# Fitting a nanobody to the helices of a DUF2267 protein

The target was a DUF2267 domain-containing protein from Marinobacter: MQSSINIVDHNIKTINTWLNDISNELDGIGEEEAWARLKAVLQTLRDRITVTEAADFAAQLPIIVRGLYFEGWHPAETPHKWRDRADYMDAFNHKLEGEANGEETLKAVLRVLDRHLDSNELIQIKEMHPKELWDLWPQ

The starting binder was a nanobody of 117 residues: EVQLVESGGGLVQPGRSLTLSCAASGSTISGYIMGWYRQAPGKQRELVAAIILGLLGYADSVKGRFTISRDNAKNSIYLQMNSLRPEDTALYYCARSSIFSLEPDYWGQGTQVTVSS

The predicted pose of the binder on its target:
């Protein structure tokens, strides 16, 4: 009963739920698009905050989501100096490979994160960002 | 046109080892569930090992003997099979599974592993 395949299956169903929620928030986008958007948002958050803050946030993530969050991470280069909204959105849009409506995408994924994570944890990440970015977060 | 091509099967004696390879083309395997399945004569196809990012899972019958791994740079997965037994005799398939449907959407043609004295 408790094979390691069952653990994999359980964790897959968790990320499947998150990806379906993202798809629904973004007019039924496909699996590859939902995955790419979750990745871009998580990695943008990871790269804007300190190494300690990123590690603490990662502990709140389901194990497959945590794997996605850490993929390709260069912690010695964080936090990145995205000083204003334009810099932040340029960095995010770069991860999306030219996605139009990057702000709409970012807001949608943050709503899904808020739905699944402890809201105090997401608020702490929000407060590590400049106040001009705070309207991107669910209110 | 995702294609999965298995290789590395063969006839081996009990207790020996084989390494299976699965090369994917037409799409990256990064971000997908990759699995090894096997089908013995007269039996249903069964999942043997699965990998997604850093999470690994094995069927109880192969745990401790088989190891799945992934090399994203080569767009490939592998199955190291140690301490092979006659009951491991099967056609081994590589499969990619969609996270949305949780079902394999692409299969390889299979590579035969025969464990016999």
């Amino acid at each position: 009963m408790q094979s390691s395949i069952n653990i994999v299956d359980h964790n897959i169903k968790t990320i499947n739920t998150w990806l379906n929620d993202i798809s629904n928030e973004l007019d039924g986008i496909g699996e590859e698009e939902a995955w790419a958007r979750l990745k871009a948002v998580l990695q943008t958050l990871r790269d804007r905050i300190t190494v300690t803050e990123a590690a603490d946030f990662a502990a709140q993530l389901p194990i497959i989501v945590r794997g996605l969050y850490f993929e390709g991470w260069h912690p010695a280069e964080t936090p990145h100096k995205w000083r204003d909204r334009a810099d932040y959105m340029d960095a995010f849009n770069h991860k999306l490979e030219g996605e139009a409506n990057g702000e709409e995408t970012l807001k949608a994924v943050l709503r899904v994160l808020d739905r699944h994570l402890d809201s105090n944890e997401l608020i702490q990440i929000k407060e590590m960002h400049p106040k001009e970015l705070w309207d991107l977060w669910p209110q | 046109e995702v294609q999965l091509v298995e290789s590395g099967g063969g006839l081996v004696q009990p207790g020996r080892s084989l390494t299976l390879s699965c090369a994917a083309s037409g799409s990256t395997i990064s971000g997908y569930i990759m699995g090894w399945y096997r089908q013995a004569p007269g039996k249903q196809r069964e999942l043997v090992a699965a990998i997604i990012l850093g999470l690994l899972g094995y069927a109880d019958s192969v745990k401790g003997r088989f190891t799945i791994s992934r090399d994203n740079a080569k767009n490939s997965i592998y199955l190291q099979m140690n301490s092979l037994r006659p009951e491991d005799t099967a056609l081994y398939y590589c499969a990619r599974s969609s996270i949305f449907s949780l079902e394999p959407d692409y299969w390889g043609q299979g590579t035969q592993v025969t464990v016999s004295s």

The modelled site was mostly helical. One part ran along the target's N-terminal stretch, through Ser4, Val8, Ile12, Asn16 and Leu19. Another included Glu31, Glu32 and Trp35, and a third, largely hydrophobic, extended from Ile63 to Leu68. The nanobody met this surface with all three of its binding loops, CDR1, CDR2 and CDR3. Residues are numbered sequentially along each chain, without an antibody numbering scheme.

Each trial mutated the current lead, meaning the best design so far, and was compared with it. All structures and outcomes here came from computational prediction, and none was measured in an experiment.

## CDR2 against the target's helices

The first trial put alanine in place of Gly57, a CDR2 residue that only grazed the target's Ser4, Ile5 and Val8. The mutation was predicted to be harmful, and the starting design remained the lead. No reliable pose emerged, so contacts could not explain the loss. Glycine fits tight spaces and allows unusual backbone angles, and either property may have mattered.

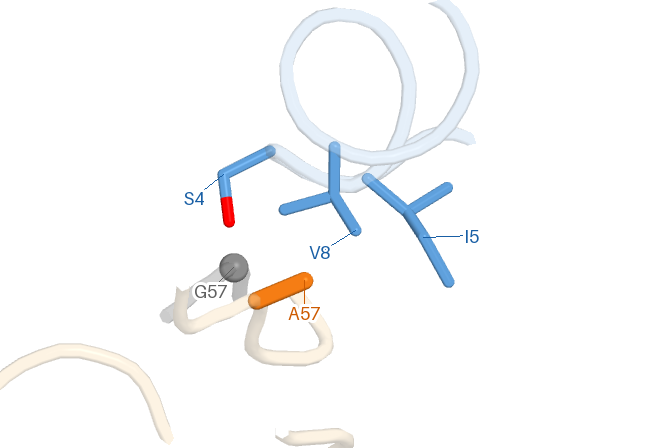
Alanine in place of Gly57 near the target's Ser4, Ile5 and Val8, with the old residue in gray, the new in orange and the target's residues in blue. The close-ups each come from a single predicted structure, whose polar contacts are dashed; the text goes by what most predictions agree on, which may be fewer bonds.

Next came leucine in place of Gly54, which had no consistent contact with the target. This was predicted to be helpful, and the variant became the current lead. Leu54 rested against the target's Ile63, Arg66 and Gly67, probably covering nonpolar surface that glycine had left exposed.

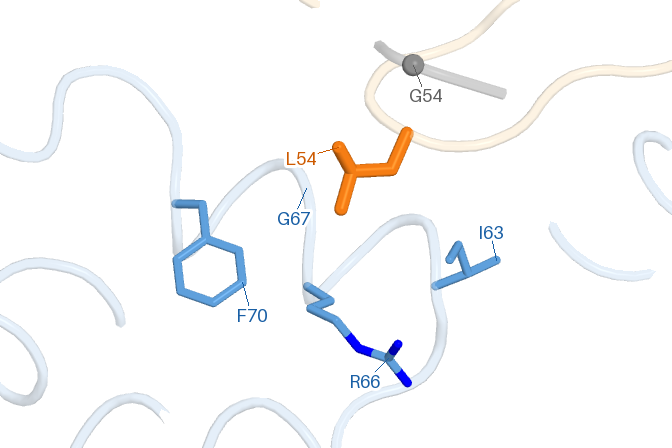
Leucine in place of Gly54, beside the target's Ile63, Arg66, Gly67 and Phe70.

The third trial tried serine in place of Leu54, changing the side chain that lay on those three target residues. The prediction was harmful, so leucine stayed. Ser54 only brushed Ile63 and Gly67, and the binder's Asp60 lost its contact with the target's Ser3. Serine and glycine both trailed leucine, suggesting that this position benefited from hydrophobic reach.

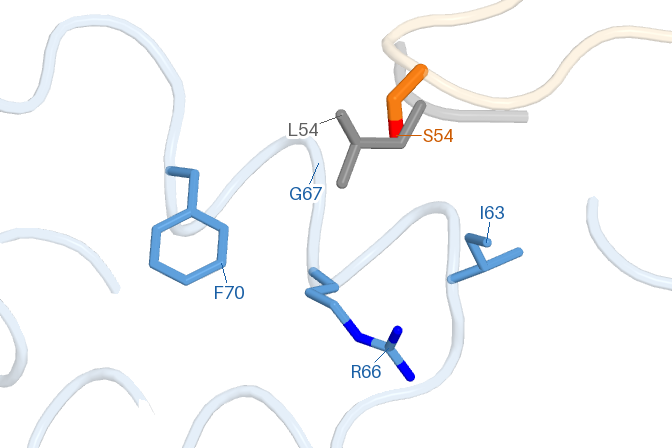
Serine in place of Leu54, with the target's Ile63, Arg66, Gly67 and Phe70.

One residue along, asparagine went in place of Leu53, which had nestled among the target's Trp35, Ile64, Gly67 and Leu68. This mutation was predicted to be very harmful and was dropped. There was no trustworthy pose to inspect. Asparagine is close to leucine in size, however, so a likely cause was the cost of burying a polar amide among greasy neighbours.

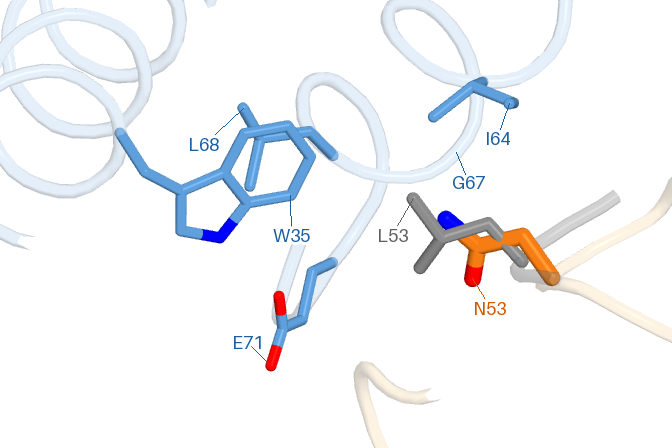
Asparagine in place of Leu53, with the target's Trp35, Ile64, Gly67 and Leu68.

## CDR1 beside the target's Trp35 and Ile12

The fifth trial combined leucine in place of Gly31 with leucine in place of Ile33. The glycine had skimmed the target's Trp35, while the isoleucine had leaned on its Ile12. Together the mutations were predicted to be helpful, and both entered the current lead.

Leu31 made only faint contact with the target's Trp35, Lys39 and Leu68, and Leu33 stayed on Ile12. In CDR3, Leu102 gained a contact with the target's Asp9, while Ile99 lost a backbone hydrogen bond to its Asn16. These modest shifts gave no clear explanation, and this trial alone could not assign the credit.

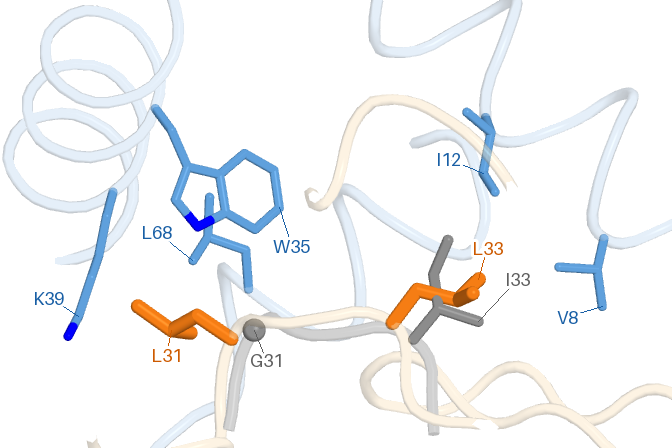
Leucines in place of Gly31 and Ile33, near the target's Val8, Ile12, Trp35, Lys39 and Leu68.

## CDR3 around the target's Asn16 and Leu19

The binder's Phe100 made a backbone hydrogen bond to the target's Asn16 and lay against its Leu19, Glu31 and Glu32. Alanine in place of Phe100 was predicted to be harmless, with no real gain, so the lead kept phenylalanine. Ala100 touched only Asn16. The binder's Tyr32 and Ile99 both picked up contacts with the target's Glu32, while Leu102 came away from its Ile12. The ring appeared dispensable, perhaps because other residues compensated.

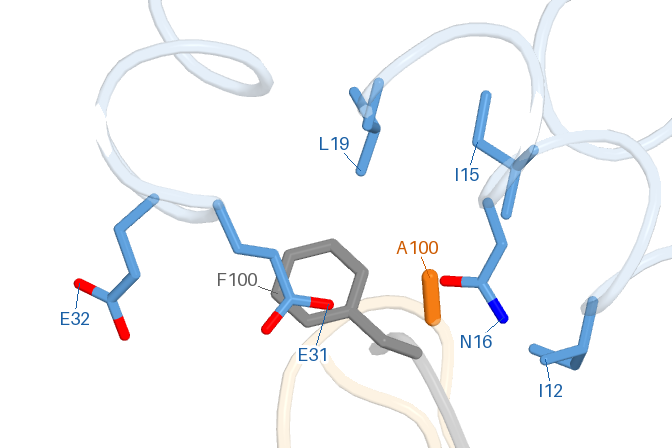
Alanine in place of Phe100, with the target's Asn16, Leu19, Glu31 and Glu32.

The seventh trial offered the same target residues a larger ring, with tryptophan in place of Phe100. It too came out as harmless in the prediction and left the lead unchanged. Trp100 contacted the target's Leu19, Asn20 and Glu31 without the hydrogen bond to Asn16, and the binder's Tyr32 again bonded to the target's Glu32. There seemed to be room for extra bulk but no reward for it.

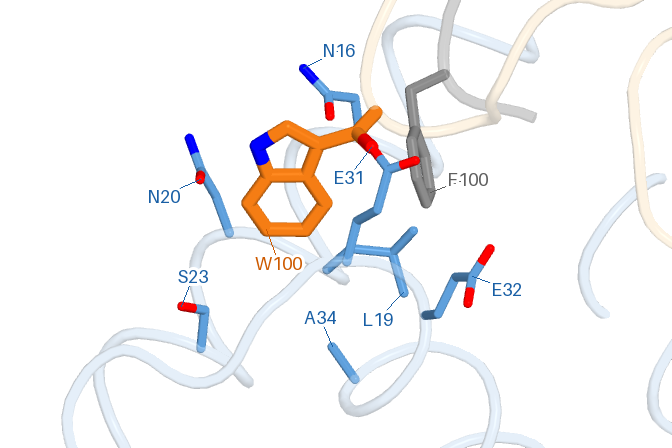
Tryptophan in place of Phe100, near the target's Asn16, Leu19, Asn20, Glu31 and Glu32.

Two loops then changed at once, with valine in place of Leu53 and proline in place of Phe100. The leucine had occupied the patch around the target's Trp35 and Ile64, and the phenylalanine had covered its Leu19, Glu31 and Glu32. The pair was predicted to be very harmful, and neither mutation was kept.

Val53 reached only the target's Gly67, and the binder's Leu54 and Leu55 each lost a contact. Pro100 retained the backbone hydrogen bond to Asn16 and much of the old packing. The thinner CDR2 contacts offered one explanation, though proline's rigid backbone could also have contributed.

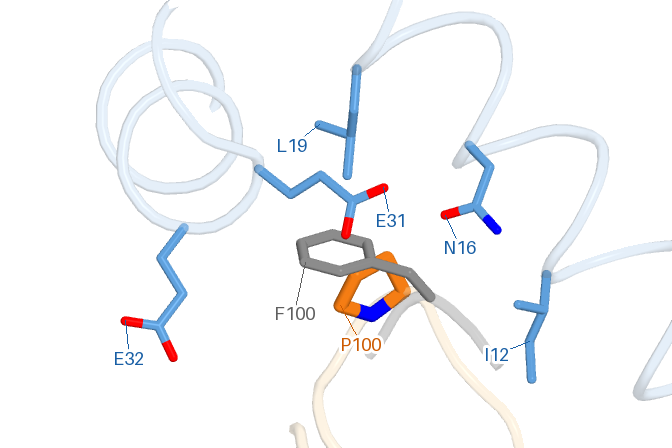
Proline in place of Phe100, with the target's Asn16, Leu19, Glu31 and Glu32.

Valine in place of Phe100 was tried alone, again removing the ring from the target's Leu19, Glu31 and Glu32. The predicted effect was severely harmful, and the lead stood. Val100 still touched Asn16, Leu19 and Glu31, but the backbone hydrogen bond disappeared, as did the contact between the binder's Leu102 and the target's Ile12. Alanine had lost both without penalty, so the contacts did not explain this result. Possibly valine's branching next to the backbone suited the loop poorly.

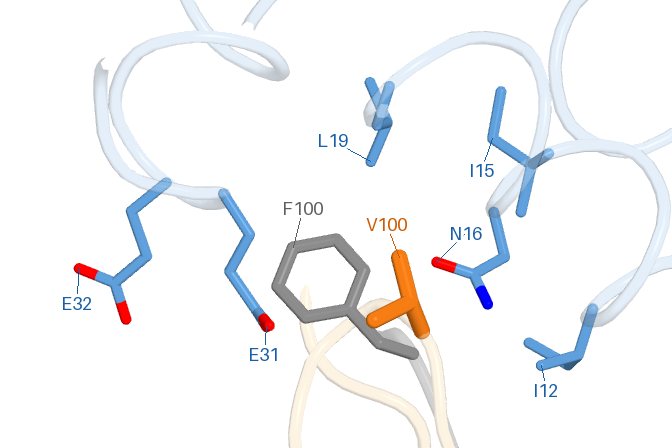
Valine in place of Phe100, beside the target's Ile12, Asn16, Leu19 and Glu31.

## Across the three loops

The tenth trial put glycine back in place of Leu31, which had lightly touched the target's Trp35, Lys39 and Leu68. The reversal was predicted to be harmless, and the lead retained Leu31. Gly31 grazed Trp35 and Glu71, and the binder's Ser30 gained a hydrogen bond to that glutamate. Since Leu33 performed about as well without Leu31, it was probably the source of their earlier joint gain.

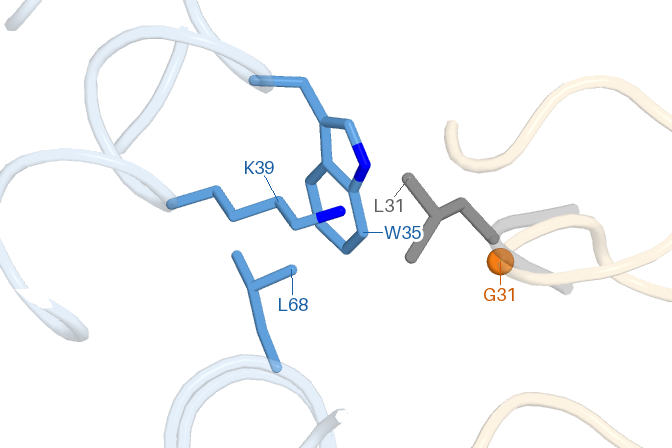
Glycine in place of Leu31, with the target's Trp35, Lys39 and Leu68.

Alanine in place of Gly57 was then paired with alanine in place of Ile99. Gly57 had sat at the fringe of the target's Ser4, Ile5 and Val8, and Ile99 against its Trp35. This combination was predicted to be strongly harmful and was discarded. Ala57 met Ser4 and Ala99 still reached Trp35, but the binder's Leu53 and Leu55 lost the target's Trp35 and Ile64, respectively. Ala57 had already hurt the starting design, so the share due to shortening Ile99 remained uncertain.

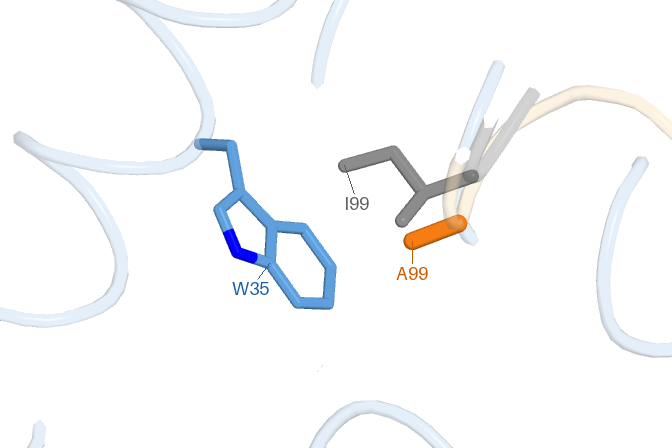
Alanine in place of Ile99, next to the target's Trp35.

The twelfth trial used asparagine in place of Leu31 and phenylalanine in place of Leu33. The first leucine had hovered near the target's Trp35, Lys39 and Leu68, and the second had rested on its Ile12. Predicted to be harmful, the pair was not carried forward.

Asn31 lay against Trp35 and hydrogen bonded to the target's Glu71, while Phe33 contacted both Val8 and Ile12. The binder's Tyr58 traded its backbone hydrogen bond with the target's Ser4 for one with Ser3. The larger ring may have nudged the binder along this helix, but neither mutation was tested alone.

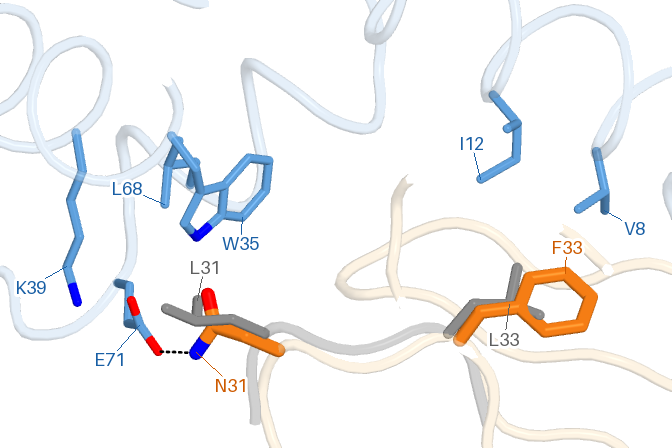
Asparagine in place of Leu31 and phenylalanine in place of Leu33, with the target's Val8, Ile12, Trp35 and Glu71.

Threonine in place of Leu56 came next, together with leucine in place of Phe100. Leu56 had scarcely reached the target's Ser4 and Val8, while Phe100 had engaged its Asn16, Leu19, Glu31 and Glu32. The prediction rated the pair harmless, leaving the lead as it was.

The pose shifted, with Thr56 brushing Val8 and Leu100 making backbone hydrogen bonds to the target's Asn16 and Asn20. The binder gained contacts through Tyr32 and Ile52 and lost others through Leu53, Ile99 and Leu102, changes that may have cancelled out.

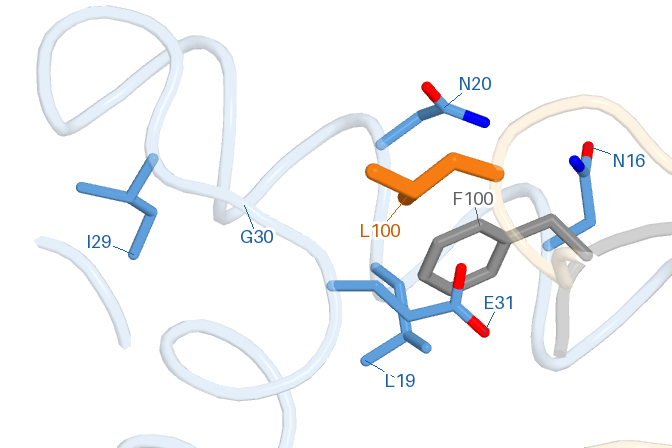
Leucine in place of Phe100 near the target's Asn16, Leu19, Asn20 and Glu31, with the old binder laid onto the new pose.

The fourteenth trial started from the same two residues and their contacts, using threonine in place of Leu56 and alanine in place of Phe100. This was also predicted to be harmless, and it did not displace the lead. Thr56 stayed at the edge of the target's Ser4 and Val8, while Ala100 touched its Asn16 and made a backbone hydrogen bond to its Glu31. Position 56 probably tolerated threonine because it contributed little to the interface.

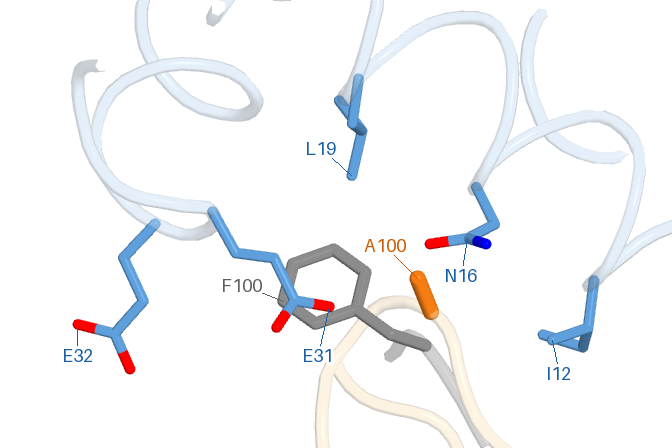
Alanine in place of Phe100, near the target's Ile12, Asn16, Leu19, Glu31 and Glu32.

## Around the target's Trp35

Aspartate in place of Leu31 brought a negative charge to a position in loose contact with the target's Trp35, Lys39 and Leu68. The mutation was predicted to be helpful and joined the current lead. Asp31 lay against Trp35, hydrogen bonded to it and formed a salt bridge with Lys39. Neither glycine nor leucine could offer these polar side-chain interactions, which apparently outweighed any repulsion from the target's nearby Glu71.

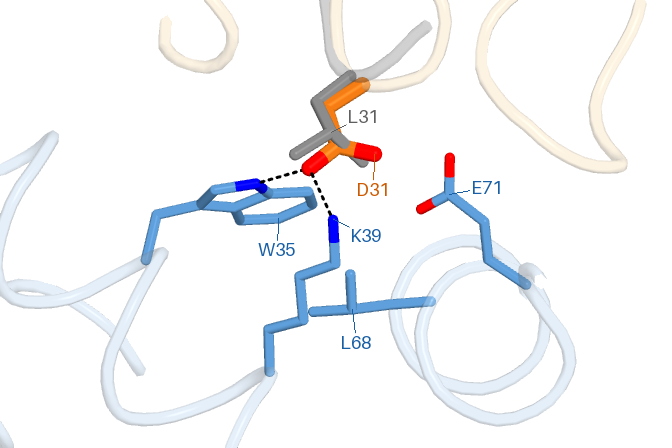
Aspartate in place of Leu31, with the target's Trp35, Lys39, Leu68 and Glu71.

On this lead, valine in place of Leu53 was tested alone, altering the side chain that spanned the target's Trp35, Ile64, Gly67 and Leu68. It was predicted to be very harmful, so Leu53 stayed. Val53 held Trp35 and Gly67 but missed Ile64 and Leu68, and the binder's Leu54 came off the target's Arg66 and Gly67. Taken with the asparagine result, this suggested that the patch needed both leucine's length and its nonpolar character.

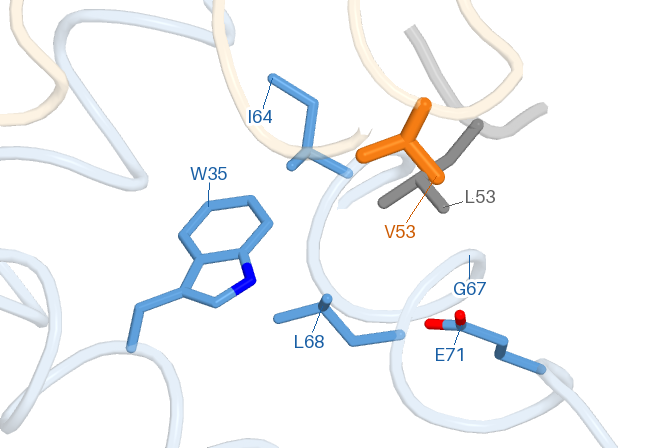
Valine in place of Leu53, among the target's Trp35, Ile64, Gly67 and Leu68.

## Near the target's N-terminus

The seventeenth trial put serine in place of Gly57 and histidine in place of Tyr58. Gly57 had skirted the target's Ser4, Ile5 and Val8, and Tyr58 had made a backbone hydrogen bond to Ser4. The pair was predicted to be harmful and was set aside.

His58 preserved that bond, and Ser57 added one to the backbone of Ser4. However, the binder's Leu33 moved from the target's Ile12 to Val8, and Leu102 also lost Ile12. A side chain at position 57 may have disturbed the fit, consistent with both alanine trials there, although histidine's part could not be separated.

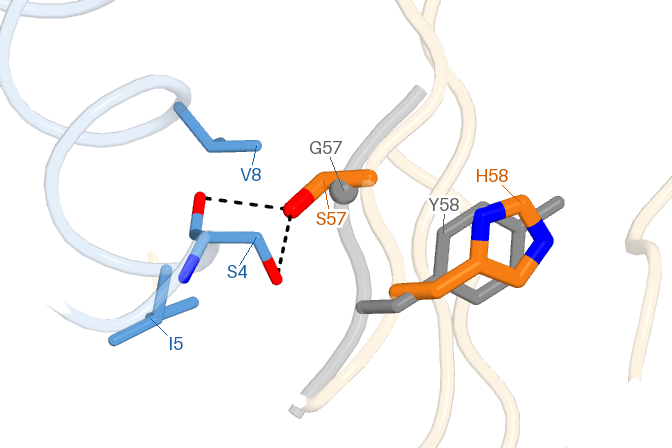
Serine in place of Gly57 and histidine in place of Tyr58, beside the target's Ser4, Ile5 and Val8.

## The whole interface

The best design came from the fifteenth trial and carried aspartate in place of Gly31, leucine in place of Ile33 and leucine in place of Gly54. It ranked far above the start in the predictions, and its interface was modelled with moderate confidence.

Its sequence was: EVQLVESGGGLVQPGRSLTLSCAASGSTISDYLMGWYRQAPGKQRELVAAIILLLLGYADSVKGRFTISRDNAKNSIYLQMNSLRPEDTALYYCARSSIFSLEPDYWGQGTQVTVSS

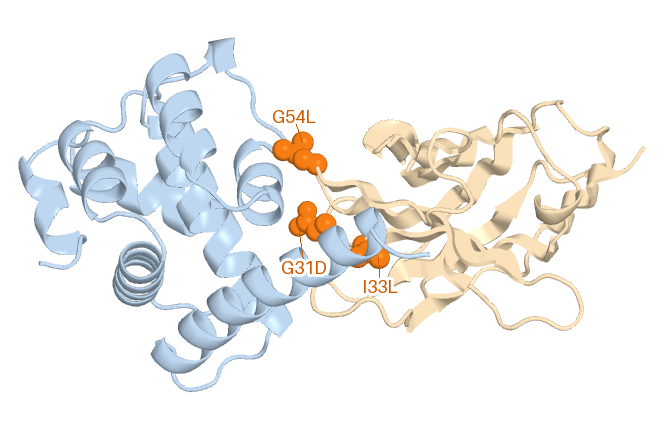
The final complex, with the target in pale blue, the binder in pale orange and the side chains that differ from the start as orange spheres.

Against this target, the predictions favored a hydrophobic CDR2 laid over the surface from Ile63 to Leu68. The binder's Leu53 was the clearest requirement, with both shorter and polar replacements faring much worse. Leu54 extended the packing, and Leu55 bridged to the target's Val8 and Asn11. In CDR1, they favored aspartate at position 31, facing the target's Trp35 and Lys39, and probably leucine at position 33, on its Ile12.

In CDR3, Ile99 and Leu102 supplied further nonpolar contacts, though neither was tested alone. Position 100 accepted phenylalanine, alanine or tryptophan, as well as leucine when paired with threonine at position 56. The predictions argued against valine at position 100, left proline there in doubt, and favored keeping glycine at position 57, where every variant carrying a side chain ranked lower.